Minibinder variants against 4-mercaptohistidine N1-methyltransferase

The target is 4-mercaptohistidine N1-methyltransferase from the PVC group, or possibly one domain of it.

Target sequence: MANEGASQVYESDRSLGEYLLFHYGSDDEQFPWQEGPGEALGFPRRSVEELIDWESSVGSALDLGCAVGKSSFVLSEIAQEVVGIDFSKSFIGAAQSILQNGKLCYQYHEEGTRWKEGVVTIEHIPQNLTFEVGDACNLREDMKPFDLLHAANLLCRLPDPMSLLTRLPDLVVPGGQLILTTPFTWLEEFTPREKWLNGEESGRGLIKVLNQSFDLELEKNLPFLIREHRRKFQYTVALGMRWRRRKS

Starting binder sequence: MSRREKKKRREAIELEARRILARLFREFGVLLTKKEIRALLAFAKGKLAAGEDPRKSLREVFAAIKASR

Backbone model:
């Protein structure tokens, strides 16, 4: 118990630092080399700005699986009200601290035993944003539908993706937008294999389900980079999509 | 300037214009029609392409719209 608790705290702190860097770090902090895939930086902001319909006014927005909250802050610049929800108490705690204080100090791995200091700073604390801990597979019953629902890289981390997908039509108003990104990285440790949304090509299962209530309006690749330490990076190409909730 | 660089500049200008409008919409809380959004976006893009800051003018327009409704 004590040894497992200490190990879990350490791994939680490393993961938290990696995600705070991924969401809020400067370009140079995220990727300190001159050569490499710079287009993969800034993913939380790009997952919103490159996919939303800018010709639609957004009253309410839900950021589902918001992690440490950068995409929720981006949404707060666009929508009148934003709710960010994530399963991780650690990630939500960090997001809430940033929202309350406008600032959060953290550490990220440099090399070996060396760690660097990062500081999240936001210029203006939004008054239209809240964060809460929640389970995407079992969202609270009193949730009203949203004009925009954003879910980045969430589906492959759910124990039952269909439980969320079948509820999405009830979570997005008729005429509203559903913004999704997914790398289709299925792992049995998160999702039993029989619940993977596979077909002959990645994504056909997902598209077939969503087509029942939504129309696809935009589809594009969105690369992203997550730094593990100064010499190791996860480079992934997510599929980004905007779907329109049919008005029937 | 290459064709690729010109395209990136146009896309950056459009994105900045969109961000400006979205922030003003949130600040003033007025609902805009699609026609209104297109007109204001064209204005903002024109100013940015000319190296000018559209925010003061747009703020005046949003204030006028709010006052009229």
């Amino acid at each position: 118990m004590a040894n497992e608790g200490a190990s879990q705290v350490y791994e939680s702190d490393r993961s938290l630092g990696e995600y705070l860097l991924f969401h809020y770090g400067s370009d140079d902090e995220q990727f300190p080399w001159q050569e490499g895939p710079g287009e993969a930086l800034g993913f939380p902001r790009r997952s919103v700005e490159e996919l939303i319909d800018w010709e639609s006014s957004v009253g309410s927005a839900l950021d589902l699986g918001c992690a440490v909250g950068k995409s929720s802050f981006v949404l707060s610049e666009i929508a009148q009200e934003v709710v960010g929800i994530d399963f991780s108490k650690s990630f939500i705690g960090a997001a809430q601290s940033i929202l309350q204080n406008g600032k959060l100090c953290y550490q990220y791995h440099e090399e070996g035993t060396r760690w660097k200091e990062g500081v999240v700073t936001i210029e203006h604390i939004p008054q239209n944003l809240t964060f809460e801990v929640g389970d995407a597979c079992n969202l609270r019953e009193d949730m009203k539908p949203f004009d925009l629902l954003h879910a980045a890289n969430l589906l492959c981390r759910l124990p039952d993706p269909m439980s969320l997908l079948t509820r999405l039509p009830d979570l997005v108003v008729p005429g509203g937008q559903l913004i999704l990104t997914t790398p289709f990285t299925w792992l049995e440790e998160f999702t039993p294999r029989e619940k993977w949304l596979n077909g002959e090509e990645s994504g056909r299962g997902l598209i077939k389900v969503l087509n029942q209530s939504f129309d696809l309006e935009l589809e594009k690749n969105l690369p992203f980079l997550i730094r593990e330490h100064r010499r190791k990076f996860q480079y992934t190409v997510a599929l980004g999509m905007r779907w329109r909730r049919r008005k029937s | 300037m290459s064709r690729r660089e010109k395209k990136k500049r146009r896309e950056a200008i459009e994105l900045e214009a969109r961000r400006i409008l979205a922030r003003l919409f949130r600040e003033f809380g007025v609902l805009l029609t699609k026609k209104e959004i297109r007109a204001l976006l064209a204005f903002a893009k024109g100013k940015l392409a000319a190296g000018e800051d559209p925010r003061k003018s747009l703020r005046e327009v949003f204030a006028a719209i709010k006052a009229s409704r």

The structures and the effect of each mutation are computational predictions, not measurements.

1. R19Y, in the binder's first helix, greatly increases predicted affinity over the starting design. The arginine forms a salt bridge with target E49 but sits close to the positive charge of target R45. Tyrosine hydrogen-bonds to both and packs against target E49, W54, E77 and I78. The gain probably comes from relieving the repulsion while laying a broad ring on a partly hydrophobic surface. Y19 is carried forward.

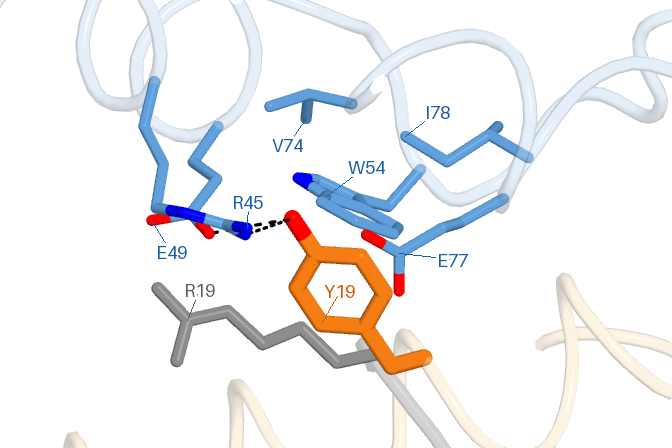
R19Y, with the old side chain in gray, the new one in orange, and target R45, E49, W54, V74, E77 and I78 in blue. Throughout, dashed lines are the polar contacts of just the one model drawn; only those that persist from model to model count as bonds in the text.

2. With R26V, near the end of the same helix, predicted affinity increases again. Arginine hydrogen-bonds to the backbone of target S76 and rests on A79, whereas valine sits against target E77, I78 and A79. Binder F25 and L32 gain backbone hydrogen bonds to target Q80 and S57, respectively, although binder Y19 loses its packing on E77 and I78. A compact side chain may let the two chains settle closer here. V26 stays.

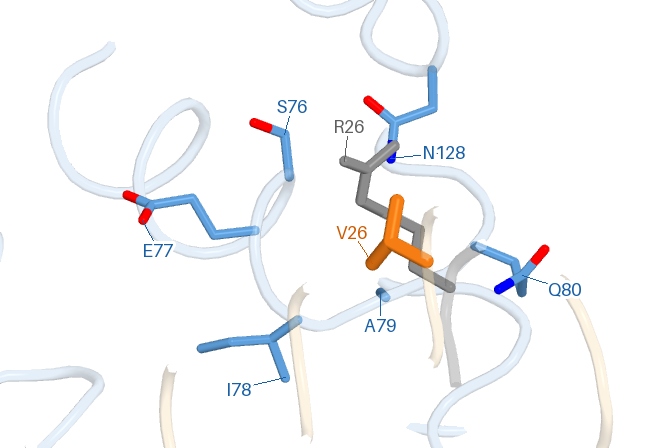
R26V beside target S76, E77, I78, A79, Q80 and N128.

3. F25G, one position earlier, makes the design more likely to bind, by the model. The ring's contacts with target S57, V58 and Q80 disappear, but the backbone hydrogen bond to Q80 survives. New hydrogen bonds join the backbones of binder R23 and target E77, and the backbone of binder V30 to target Q80. Glycine is usually costly in a helix, so the likely benefit is room for the main chain to approach. The best design so far now carries R19Y+R26V+F25G.

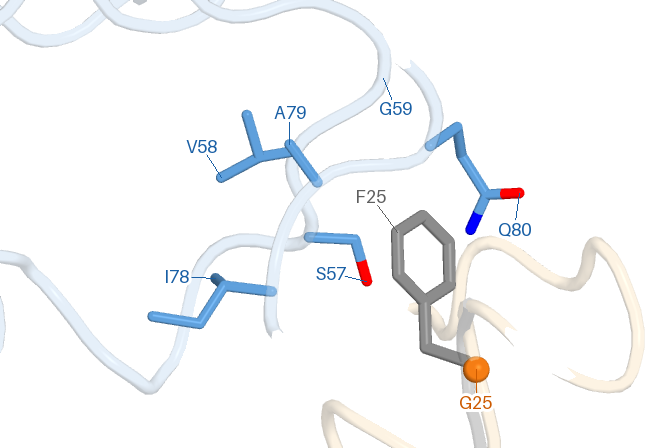
F25G with target S57, V58, G59, I78, A79 and Q80.

4. R18M, in the first helix, decreases predicted affinity relative to the best design so far. Methionine lies on target W54 just as arginine does, and binder L15 also reaches that ring, while binder R38 stops packing on target E55. Arginine's flat guanidinium group may suit the indole better than a flexible thioether does. R18 is kept.

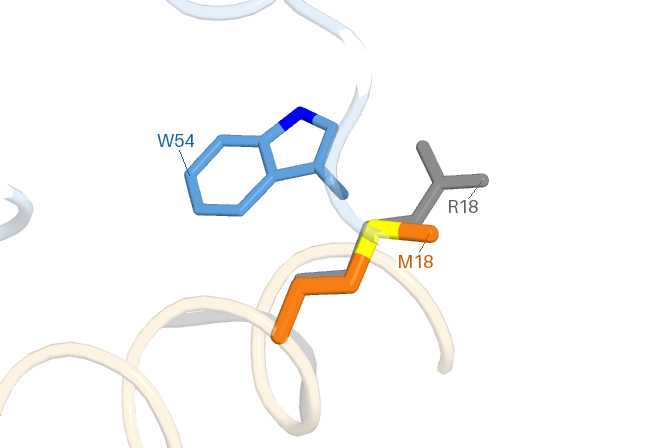
R18M next to target W54.

5. Y19E leaves the design far less likely to bind, by the model. No reliable placement of the binder emerges, so there are no new contacts to interpret. Glutamate gives up the ring that lies on target E49 and W54, and would put a negative charge near E49. Those costs plausibly outweigh any attraction to target R45, and the tyrosine stays.

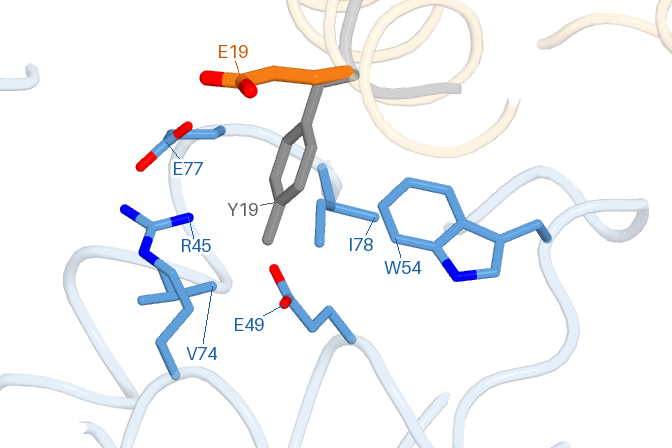
Y19E laid onto the earlier design's pose, with target R45, E49, W54, V74, E77 and I78.

6. V30L, in the loop after the binder's first helix, leaves predicted affinity essentially unchanged. Both residues hydrogen-bond to target Q80 through the backbone, an interaction that a slightly larger hydrophobic side chain need not disturb. The best design so far keeps V30.

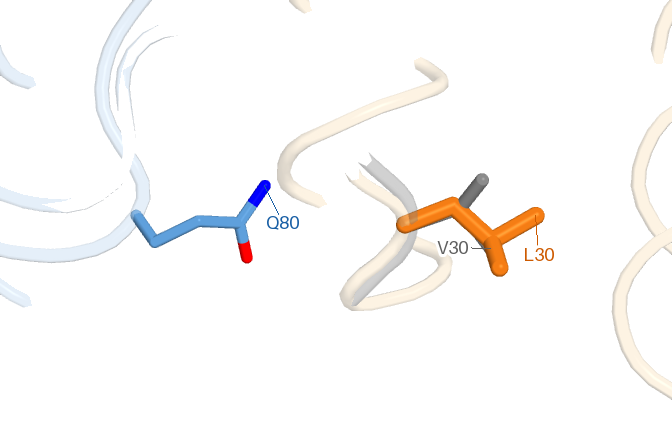
V30L next to target Q80.

7. With R18L, predicted affinity decreases sharply. The binder's position on the target becomes uncertain, so contacts cannot explain the result. Leucine is shorter than arginine or methionine and is branched, which may keep it from lying well against target W54. Hydrophobicity alone seems insufficient here, and the mutation is dropped.

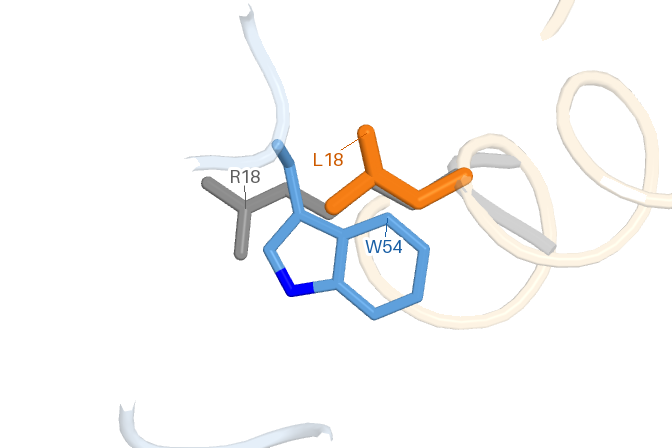
R18L laid onto the earlier design's pose, beside target W54.

8. V26P brings a large decrease in predicted affinity. The contacts give no sign of it: proline still touches target I78 and adds A79, and binder A22 picks up target W54. The likelier problem is within the binder, since proline lacks the amide hydrogen that a helix needs and could distort this segment. Valine is retained.

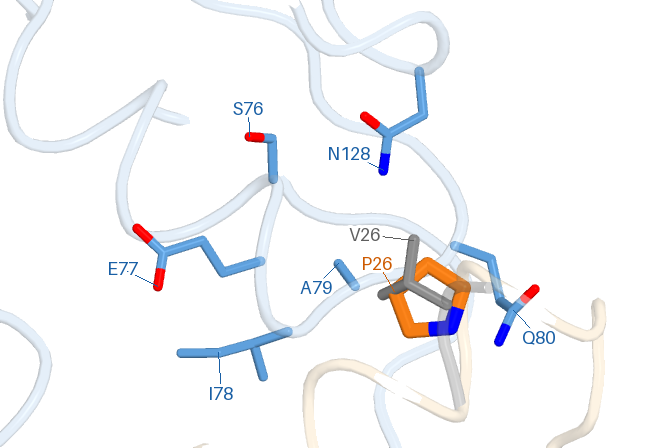
V26P among target S76, E77, I78, A79, Q80 and N128.

9. G25P also makes the design much less likely to bind, by the model. The backbone hydrogen bond to target Q80 persists, and binder A22 and V26 gain some packing. However, binder R23 loses its backbone bond to target E77, and binder L31 comes away from target G59. Proline probably bends the end of the helix out of its close fit, so G25 remains.

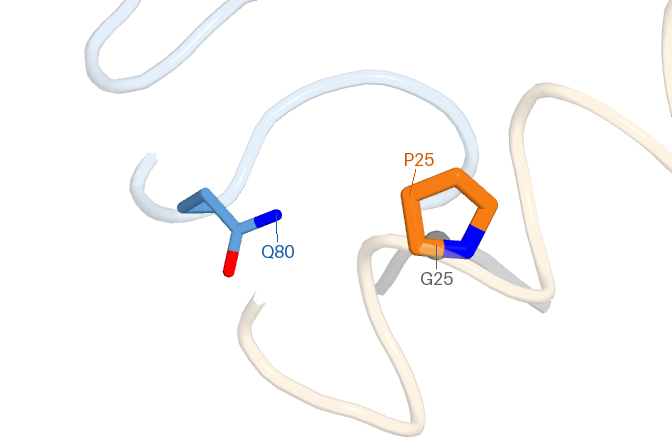
G25P beside target Q80.

10. I37L, in the binder's second helix, decreases predicted affinity steeply. Isoleucine packs against target E55 and S56, while leucine only grazes the target loop from W54 to S57. Binder K34 and R38 both lose their hold on target E55, including the R38 salt bridge. Binder R18 pairs with E55 instead and hydrogen-bonds to the backbone of target W54, apparently without compensating. Isoleucine's branch close to the backbone may be what seats this helix, and I37 is kept.

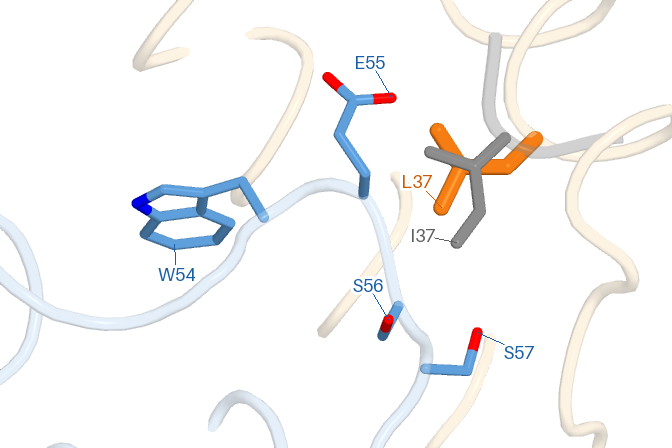
I37L against target W54, E55, S56 and S57.

11. L32I, in the binder's loop, makes no appreciable difference to predicted affinity. The backbone hydrogen bond to target S57 is preserved. Binder L15 and L31 gain contacts with target W54 and V58, respectively, while binder I37 loses target S56. Swapping isomers is presumably tolerated because this position meets the target through its main chain. L32 stays.

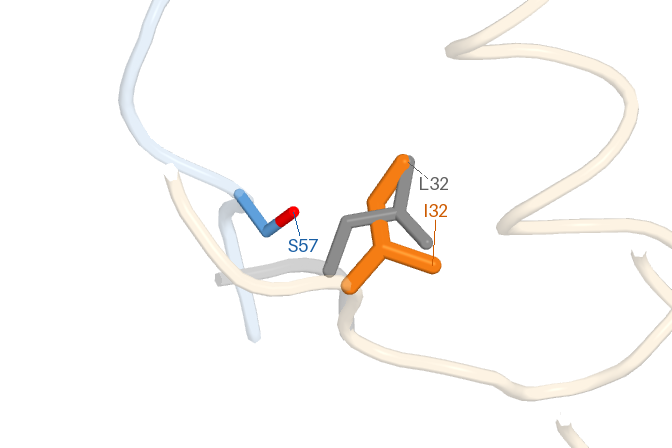
L32I next to target S57.

12. With V30S, the design is far less likely to bind, by the model. The binder shifts on the target, the backbone hydrogen bond to target Q80 is lost, and serine merely brushes target E189. Binder L31 also leaves target G59. Since valine and leucine both serve, a hydrophobic side chain may hold the loop in the shape its backbone contacts require. Serine is not carried forward.

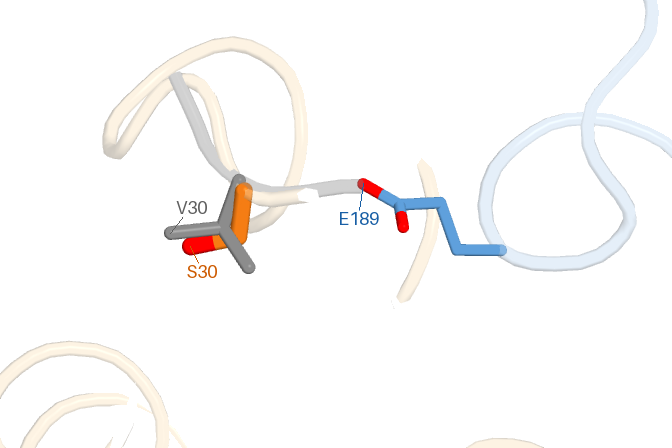
V30S near target E189, with the old binder laid onto the new pose.

13. R18A greatly decreases predicted affinity. Alanine still touches target W54, but the neighboring contacts suffer: binder L15 and Y19 no longer pack on target E49, and Y19 loses its hydrogen bond to it while gaining contact with target E77. A larger side chain on W54 may help orient this stretch of helix. Arginine is retained.

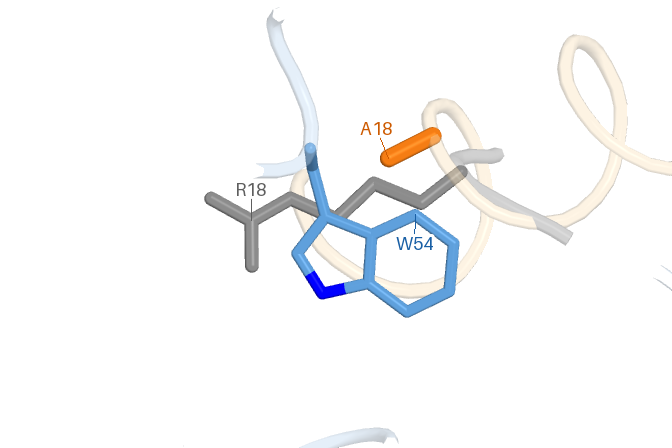
R18A beside target W54.

14. After R18F, predicted affinity is about level with the best design so far. Phenylalanine lies against target W54 and E55; binder L15 gains contact with W54, and binder I37 loses target S56. Set against methionine, leucine and alanine, this suggests that a flat group able to reach the tryptophan matters more than positive charge. With no clear gain, R18 stays.

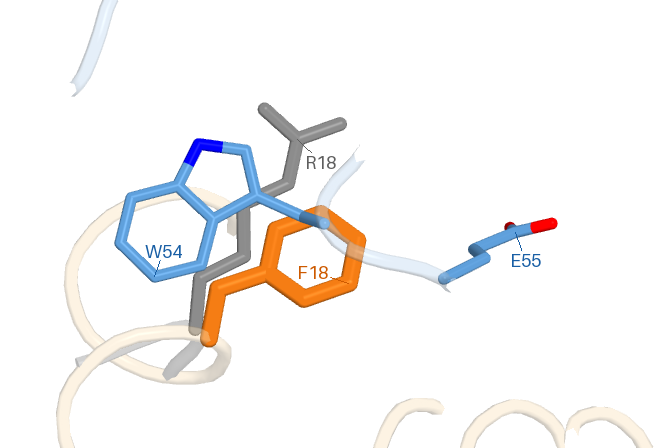
R18F with target W54 and E55.

15. L31A, in the binder's loop, makes binding less likely, by the model. Leucine spans target S57, G59 and Q80, whereas alanine makes only glancing contact with S57. Binder V30 also loses its backbone hydrogen bond to target Q80. The leucine appears both to cover this surface and to steady the adjacent backbone, and it is kept.

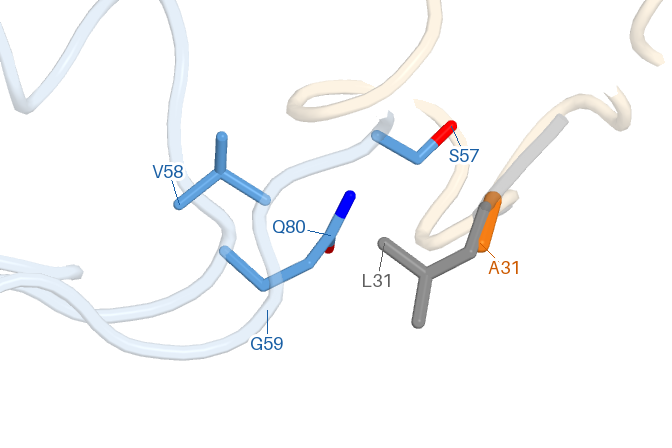
L31A with target S57, V58, G59 and Q80.

16. K34R, in the second helix, leaves predicted affinity about where it is. Lysine simply rests on target E55. Arginine keeps that contact and adds salt bridges to target D53 and E55 and a hydrogen bond to S56, but it also approaches target R244. Repulsion there, or the cost of stripping water from charged groups, may cancel the benefit. K34 is retained.

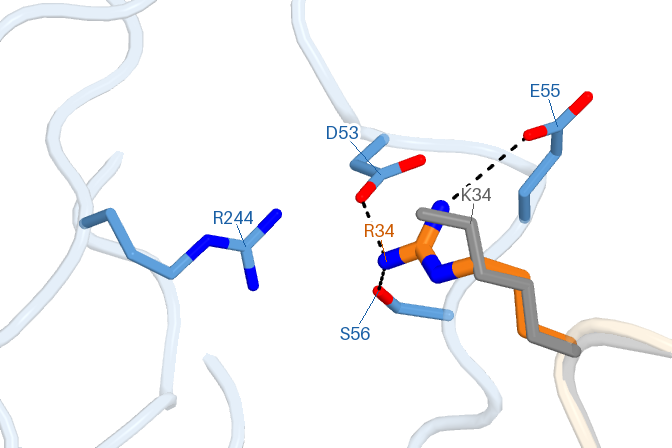
K34R among target D53, E55, S56 and R244.

The best design overall is design 3, R19Y+R26V+F25G, with a confidently modelled interface and far higher predicted affinity than the start.

Final binder sequence: MSRREKKKRREAIELEARYILARLGVEFGVLLTKKEIRALLAFAKGKLAAGEDPRKSLREVFAAIKASR

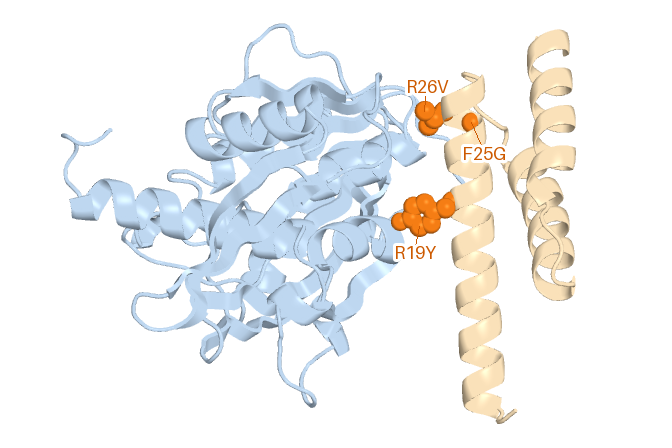
The whole final complex, with the target in pale blue, the binder in pale orange, and side chains that differ from the start as orange spheres.

The predictions favor a binder whose first helix covers target E49, W54, E77 and I78. At binder position 19 they prefer tyrosine, which bridges the oppositely charged target R45 and E49, over either arginine or glutamate. Position 18 does best with a large, flat-ended side chain on target W54, either arginine or phenylalanine. Near the helix end, glycine at 25 and valine at 26 are favored over the bulkier phenylalanine and arginine, probably because they allow backbone hydrogen bonds to target S57, E77 and Q80.

In the binder's loop, the predictions favor hydrophobic residues: valine or leucine at 30, leucine at 31, and leucine or isoleucine at 32. In the second helix they favor isoleucine at 37, with the basic residues at 34 and 38 facing target E55, although extra salt bridges from 34 bring no predicted gain. The changes to avoid, by the model, are a charge at 19, leucine, alanine or methionine at 18, proline at 25 or 26, small side chains at 30 or 31, and even the seemingly conservative leucine at 37.